# Substitutions in a minibinder against an Inovirus-type Gp2 protein

A loop phenylalanine, lying near a helical lysine, marks one end of the site examined on the Inovirus-type Gp2 protein of Colwellia sp. MB02u-6. From there the site extends to strands bearing aromatic residues and an arginine. All structures and outcomes described here were computed, and none came from an assay.

Target sequence: MALDRLFRLCQTMLYYYSRVFIVRIDLHPVDFSADNKVMSIFLNKFISKLEKQYQCKVGYFCAREQNKSDKQHYHLALLLSGHKAMLPHNILTQLKTDWIQHCQGSVYFVDKPYYVIYRGDKASINPAIYRLSYLIKNHTKEHNKPANSYLCNVIKLKPNNKGNVLNEKLLVDPLITHQMLSK

Starting binder: NDKEEDLKEELEYLKKIRKAIREYEKKYEEEKKKGSSEETINDVRDILSGLRSFYEQQLEHYEAAQ

Predicted complex (target, then binder):
């Protein structure tokens, strides 16, 4: 389930970093595609570039949206260490350049594209999760095939990271999840 | 203590965001002056708007932590 993957990604990033920076941008390919190959190839390449540049783990969650008559749109969220990626406006410009080079597509710089969430701080985490969960809430879902509705990378948890372990109840609370879904 | 270190880091963060805003304000005027494309000028404006909203967000976070 996409929402569980989003929660797991946020939890894993907060496991490694007490401060996680989130960057939002929308991407538009030039051509329709029934699959997400163009996007997945781009993300794998771009994530590797960012990991080398910022020397931190980089997560992504990317929702696919397709209206009845149109090409697919992608709503991307990138997650980085908040200390290493302190001013990531450079990420947006790099992403635009690389996306155009990759497929001659376009980007949309969304309103309020930057968020910071803090380990153990529900006041920062809950609003960010609420906004990101909207990417999963798709007004065109009746016309989309569920199997390819999102892309998300998996970041492995290293064992025995004492002092940085998050309780699953604190991040993925069933009551909070239920409330977010019913909105 | 850890709280003082966090607040100091938040202040440095606000300063860095403010510096980036000033840099992009200058960049916006430079691109307009040299007659850059509408897309280039709008990209700079959109990124600047994002930095300003982020500054306000982080300022609120800092003030709530005091």
């Amino acid at each position: 389930m996409a929402l569980d993957r989003l929660f797991r990604l946020c939890q894993t990033m907060l496991y490694y970093y007490s401060r996680v920076f989130i960057v939002r941008i929308d991407l538009h390919p030039v051509d329709f595609s029934a699959d997400n190959k163009v996007m997945s190839i781009f993300l794998n390449k771009f994530i590797s570039k960012l990991e080398k540049q910022y020397q931190c783990k980089v997560g992504y969650f990317c929702a696919r949206e397709q209206n009845k008559s149109d090409k697919q749109h992608y709503h991307l969220a990138l997650l980085l260490s908040g200390h290493k990626a302190m001013l990531p406006h450079n990420i947006l410009t790099q992403l635009k350049t690389d996306w155009i080079q990759h497929c001659q597509g376009s980007v949309y710089f969304v309103d309020k594209p930057y968020y910071v969430i803090y380990r153990g701080d529900k006041a920062s985490i809950n609003p960010a999760i609420y906004r990101l969960s909207y990417l999963i809430k798709n007004h065109t879902k009746e016309h989309n095939k569920p199997a390819n509705s999102y892309l998300c990378n998996v970041i492995k948890l290293k064992p025995n990271n004492k002092g940085n372990v998050l309780n699953e109840k604190l991040l993925v609370d069933p009551l909070i999840t239920h409330q977010m879904l019913s909105k | 203590n850890d709280k003082e270190e966090d607040l100091k880091e938040e202040l440095e963060y606000l300063k860095k965001i403010r510096k980036a805003i000033r840099e992009y304000e200058k960049k916006y005027e430079e691109e307009k002056k040299k007659g850059s494309s509408e897309e280039t000028i709008n990209d700079v404006r959109d990124i600047l708007s994002g930095l300003r909203s982020f500054y306000e967000q982080q300022l609120e976070h800092y003030e709530a932590a005091q």

The 66-residue binder contacted the target through two helices. Each mutant was made from, and compared with, the incumbent, the best design at that point. Substitutions always refer to the binder.

## I47G

Ile47, in helix 2, packed against target His89 and Phe109. Due to I47G, the predicted interaction was severely undermined, and the starting design was kept. No reliable pose emerged. Glycine probably removed needed hydrophobic contact and may also have loosened the helix.

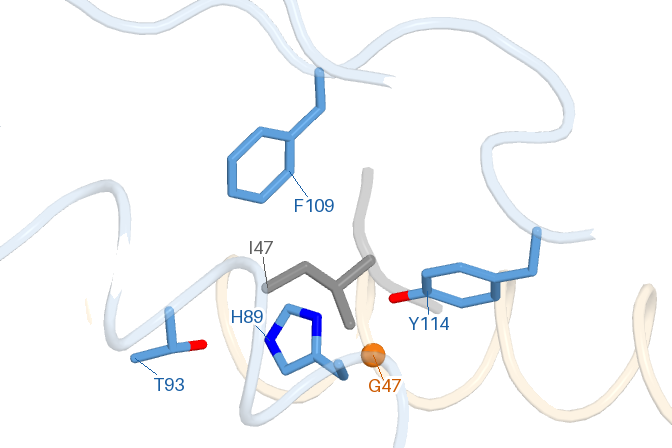
I47G near target His89, Thr93, Phe109 and Tyr114, with the old side chain gray, the new orange and target residues blue. These views use one predicted model apiece and draw its polar contacts as dashes; only those that persist from model to model count as bonds in the text.

## D43A

Asp43, in helix 2, lay against target Lys96 and Phe109 and formed a salt bridge with the lysine. D43A was predicted to render the binder far less potent than the incumbent and was dropped. The mutant could not be placed with confidence, plausibly because alanine cannot pair with the lysine's charge.

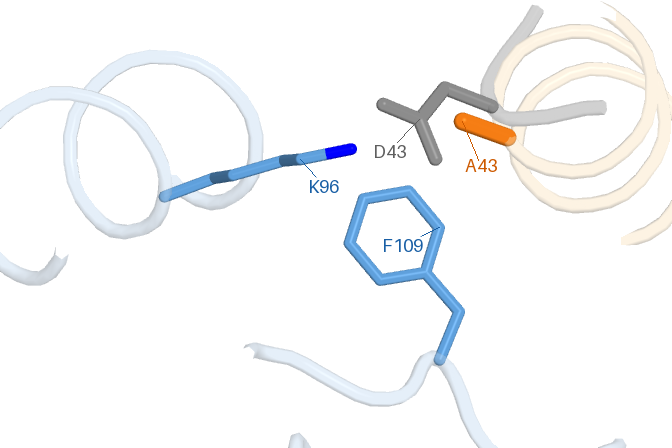
D43A beside target Lys96 and Phe109.

## E9D and I17R

In helix 1, Glu9 had no steady contact and Ile17 grazed target Leu87. Relative to the incumbent, the pair seemed to disfavor modelled complex formation and was discarded. Asp9 formed a salt bridge with target Arg19, and Arg17 hydrogen-bonded to the target's Met86 backbone. These gains did not explain the decline.

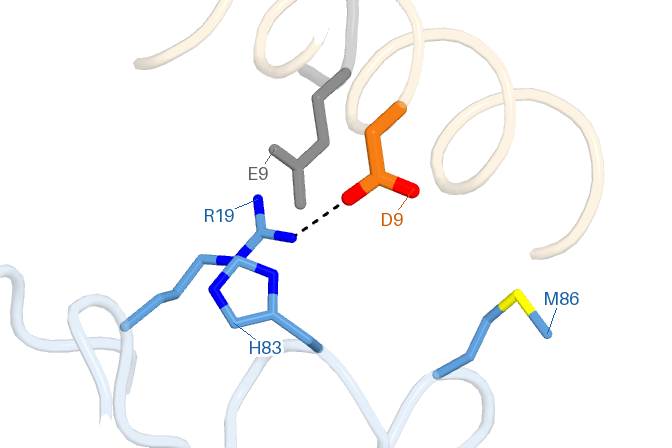
E9D with target Arg19, His83 and Met86.

## F54M

Phe54, in helix 2, rested on target Phe21, Tyr114 and Val116. Due to F54M, the predicted interaction was reinforced, and this mutant became the incumbent. Met54 retained Phe21 and Tyr114, while binder Glu10, Tyr13 and Ala20 gained packing on target Tyr118, Val116 and Leu87, respectively. The flexible side chain may have let helix 1 settle closer.

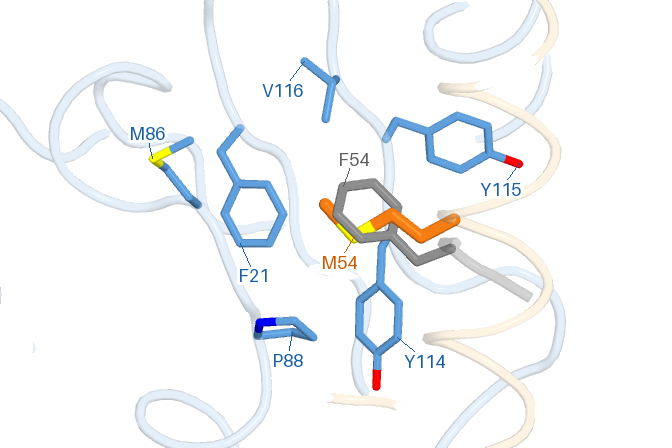
F54M among target Phe21, Met86, Pro88, Tyr114, Tyr115 and Val116.

## E10K, K16E, L51F and Q57I

In helix 1, Glu10 engaged target Arg19 and Tyr118, and Lys16 lay on Met86 and Leu87. In helix 2, Leu51 touched target Pro88, and Gln57 contacted Tyr115 and the Tyr114 backbone. The set was predicted to render the binder far less potent and was rejected. Phe51 made broader contact, but Lys10 lost the Arg19 salt bridge and Ile57 the backbone hydrogen bond. Repulsion between Lys10 and the arginine was one possible cause.

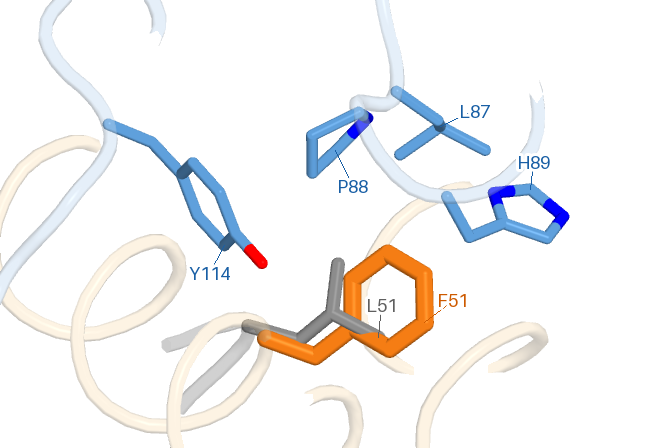
L51F beside target Leu87, Pro88, His89 and Tyr114.

## Y13F and D43E

Tyr13, in helix 1, packed against target Arg19, Met86 and Val116 and hydrogen-bonded to the Met86 backbone; Asp43 paired with target Lys96. Relative to the incumbent, the pair seemed to strongly disfavor modelled complex formation and was set aside. Glu43 preserved the salt bridge, but Phe13 lacked the hydrogen bond and binder Glu10 left target Tyr118. Neither substitution could be blamed alone.

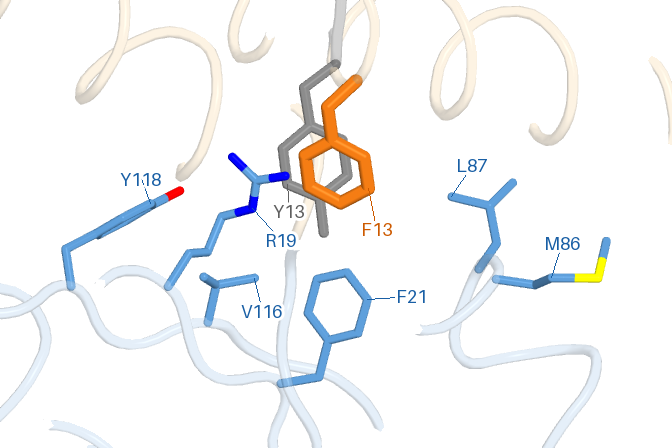
Y13F with target Arg19, Phe21, Met86, Leu87, Val116 and Tyr118.

## I17F and H61W

Ile17 brushed target Leu87, and His61, in helix 2, packed against target Tyr118. Due to these substitutions, the predicted interaction was greatly undermined, and the incumbent stood. No dependable pose was obtained; either larger ring might have crowded the interface.

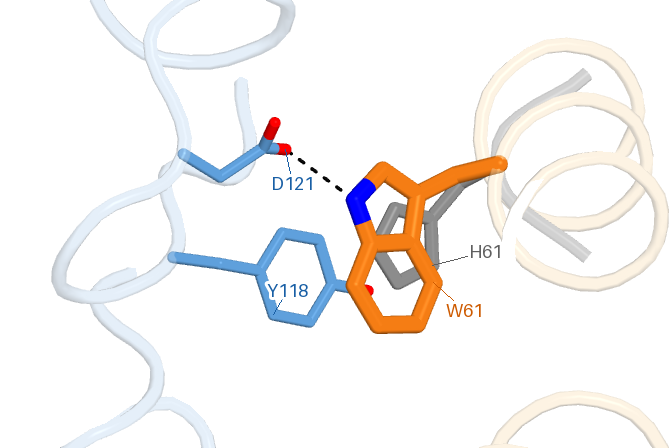
H61W near target Tyr118 and Asp121.

## Y13F, E39Y, D46N and M54I

Tyr13 and Met54 flanked the target's strands, while Glu39 and Asp46, in helix 2, met target Lys96 and Phe109, respectively. The combination was predicted to render the binder less potent and was not retained. Asn46 gained a hydrogen bond to the target's Phe109 backbone, and Ile54 touched more residues. However, Tyr39 gave up the Lys96 salt bridge and binder Glu10 again left target Tyr118, losses that may have outweighed the gains.

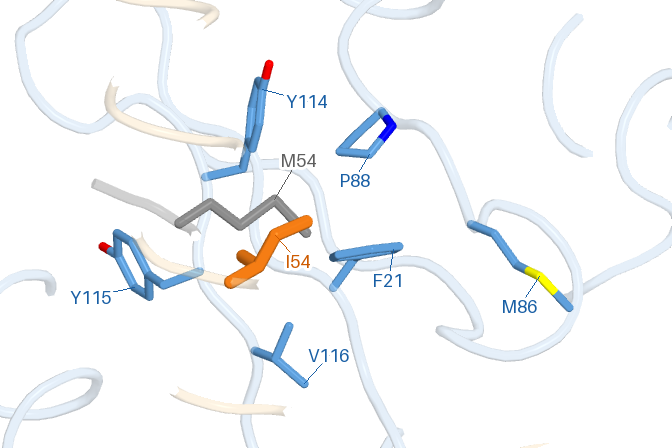
M54I among target Phe21, Met86, Pro88, Tyr114, Tyr115 and Val116.

## D43Y and L51F

Asp43 contacted target Lys96 and Phe109, and Leu51 touched target Pro88. Relative to the incumbent, the pair seemed to heavily disfavor modelled complex formation and was abandoned. The pose was uncertain. As with alanine, loss of the acid at position 43 was a likely contributor, although added bulk could also have mattered.

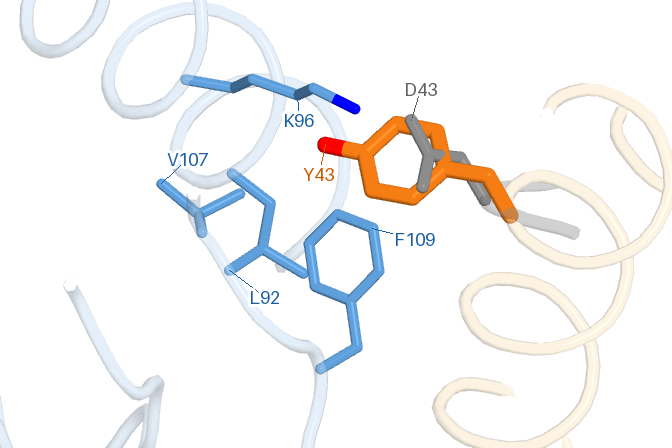
D43Y, laid onto the earlier design's pose, near target Leu92, Lys96, Val107 and Phe109.

## Y13L and H61Y

Tyr13 contacted target Arg19, Met86 and Val116, and His61 lay on target Tyr118. Due to this pair, the predicted interaction was sharply undermined, leaving the incumbent in place. Tyr61 kept Tyr118, but Leu13 reached only Met86, and binder Gln57 lost target Tyr114 and Tyr115. Reduced packing at position 13 may have contributed in this setting.

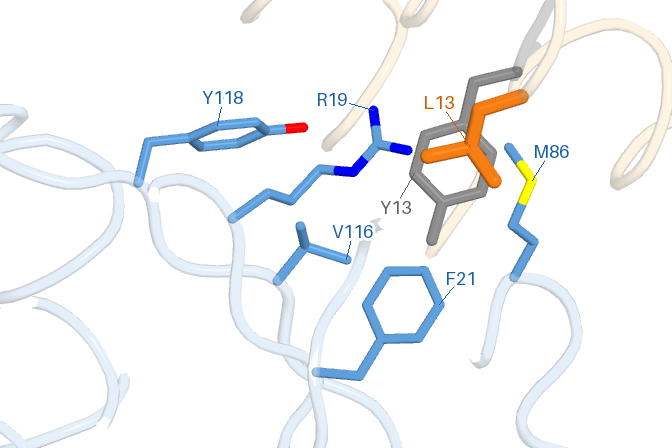
Y13L with target Arg19, Phe21, Met86, Val116 and Tyr118.

## D46I and H61Y

Asp46 packed against target Phe109, and His61 against target Tyr118. These substitutions were predicted to render the binder more potent, and both were carried forward. Each new residue kept its partner, although Gln57 again lost its contacts. Isoleucine plausibly suited the phenyl ring better than a carboxylate did, and tyrosine offered a larger aromatic face, but neither was tested alone.

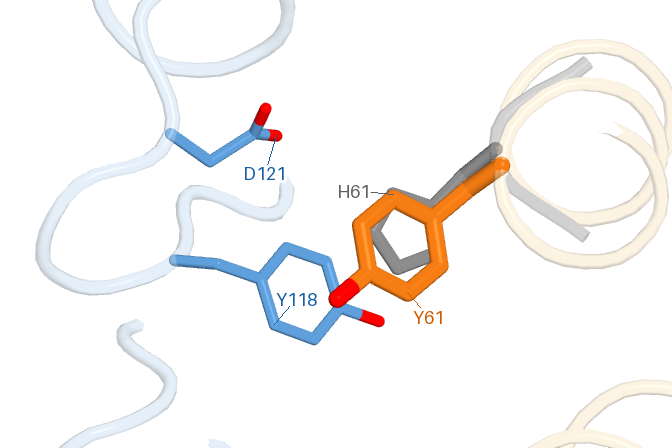
H61Y beside target Tyr118 and Asp121.

## Y13L, D43E, Q58V and A65L

Tyr13 and Asp43 retained their target partners, including Met86 and Lys96. In helix 2, Gln58 touched target Val116 and hydrogen-bonded to Tyr118, while Ala65 had no steady contact. Relative to the incumbent, the set seemed to favor modelled complex formation, and all four were adopted.

Leu13 now packed against target Arg19 and Phe21, Glu43 kept the salt bridge, Val58 retained only Val116, and Leu65 made no steady contact. Binder Ile46 and Met54 gained target Pro113 and Pro88, respectively, suggesting a closer fit. Y13L and D43E had each appeared in a rejected mutant, so their effects may have depended on accompanying residues.

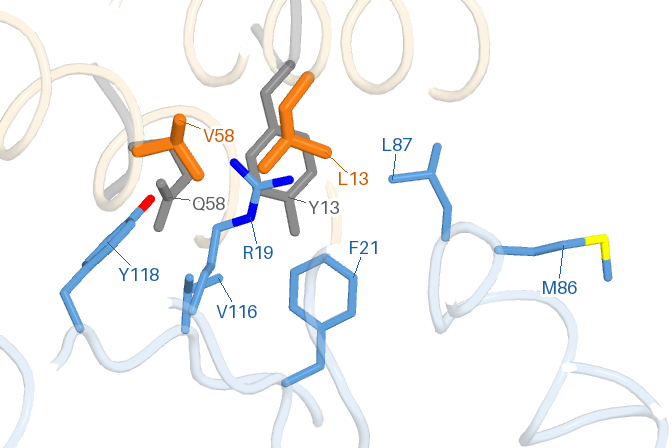
Y13L and Q58V with target Arg19, Phe21, Met86, Leu87, Val116 and Tyr118.

## E9N

Glu9 lay just within reach of target Arg19 and His83. With E9N, the predicted interaction was essentially undisturbed, and the incumbent was kept. Asn9 only skimmed Arg19, consistent with a peripheral position.

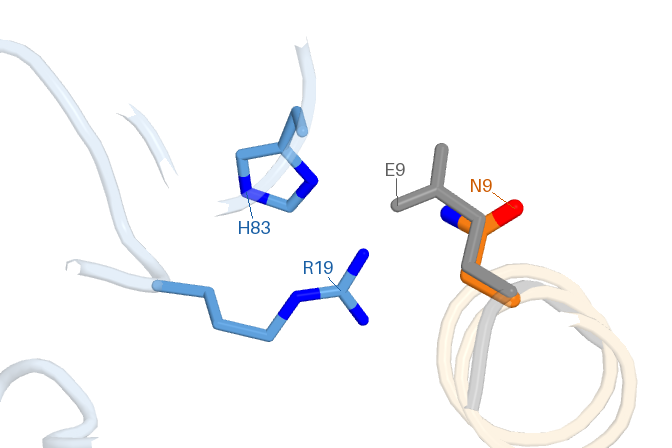
E9N near target Arg19 and His83.

## G50D

Gly50, in helix 2, lightly touched target Pro113 and Tyr114. G50D was predicted to render the binder far less potent and was rejected. The pose shifted, leaving Asp50 grazing target Pro88 and drawing binder Glu10 from target Arg19 toward His83. There was probably too little room for the charged side chain.

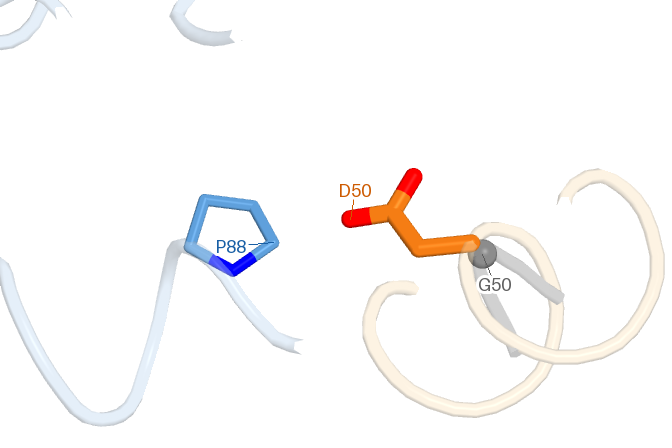
G50D near target Pro88, with the old binder laid onto the new pose.

## E39D, E43Q, I47T and G50K

Glu39 and Glu43 paired with target Lys96, Ile47 lay on Phe109, and Gly50 approached Pro113 and Tyr114. Relative to the incumbent, the set seemed to strongly disfavor modelled complex formation and was dropped. No trustworthy pose was found. Positions 43, 47 and 50 had each proved sensitive alone, so lost charge, lost packing and crowding were all plausible causes.

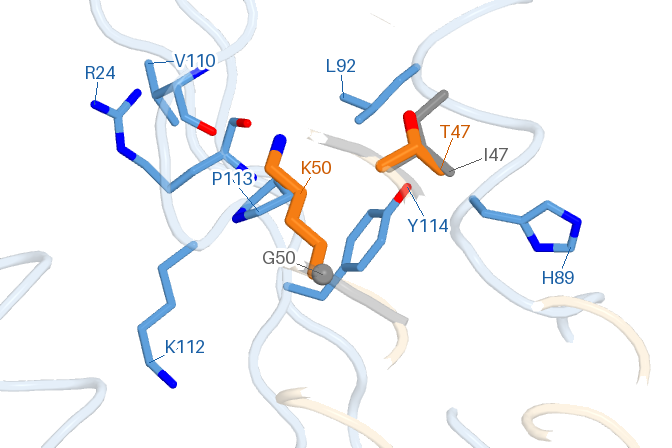
I47T and G50K, laid onto the earlier design's pose, near target Arg24, His89, Leu92, Val110, Lys112, Pro113 and Tyr114.

## E10Q and K16F

Glu10 formed a salt bridge with target Arg19 and a hydrogen bond with Tyr118; Lys16 rested on target Leu87. With both substitutions, the predicted interaction was largely undisturbed, and the incumbent remained. Gln10 hydrogen-bonded to both partners and Phe16 kept Leu87, suggesting that a neutral amide could stand in for the acid.

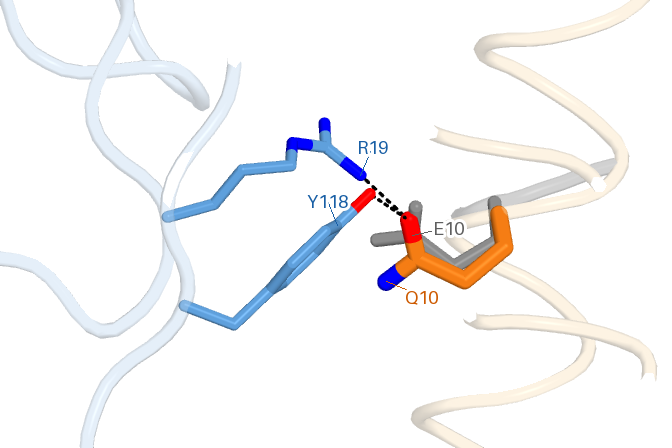
E10Q with target Arg19 and Tyr118.

## E10N, L13I, I46V and L51R

Glu10 engaged target Arg19 and Tyr118, Leu13 touched Arg19 and Phe21, Ile46 covered Phe109 and Pro113, and Leu51 met His89. The set was predicted to render the binder far less potent and was discarded. Asn10 lost Arg19, Ile13 moved to Met86, Val46 lost Pro113, and Arg51 made only glancing contacts. Several small losses may have accumulated.

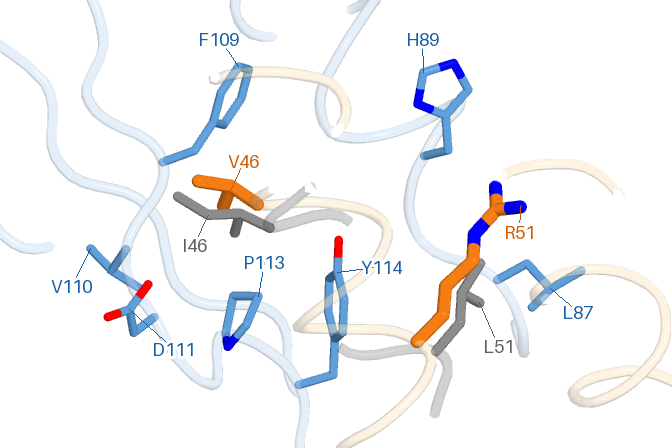
I46V and L51R with target Leu87, His89, Phe109, Val110, Asp111, Pro113 and Tyr114.

## The final design and the target's preferences

The best design carried Y13L, D43E, D46I, F54M, Q58V, H61Y and A65L. It was predicted to bind far better than the starting design, with a confidently modelled interface.

Final binder: NDKEEDLKEELELLKKIRKAIREYEKKYEEEKKKGSSEETINEVRIILSGLRSMYEQVLEYYEALQ

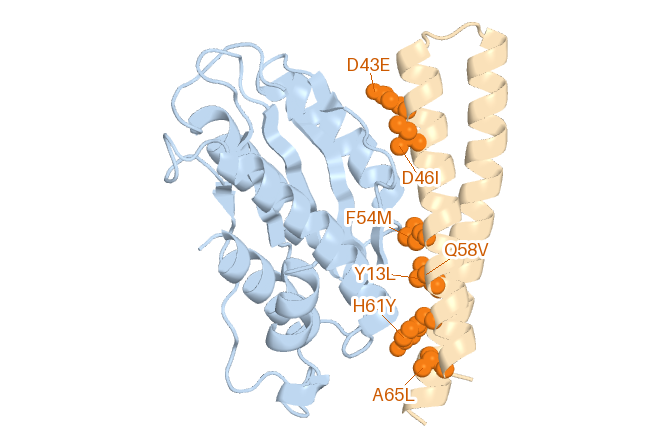
The final complex, with the target pale blue, the binder pale orange and side chains differing from the start as orange spheres.

The predictions favored acidic binder residues at 39 and 43 facing target Lys96, isoleucines at 46 and 47 against Phe109, and glycine at 50. They preferred methionine to phenylalanine at 54, beside target Phe21, Pro88, Tyr114 and Val116. Support was clearest at 43, 47, 50 and 54, which were varied singly. Combined changes also supported glutamate or glutamine at 10 for target Arg19 and Tyr118, and Leu13, Val58 and Tyr61 along the target's strand region.

The predictions argued against removing the acid at 43, shrinking Ile47 or placing a charged side chain at 50. Lysine at 10 and phenylalanine at 13 or 51 appeared only in disfavored combinations. Additional contacts alone did not ensure better predicted binding.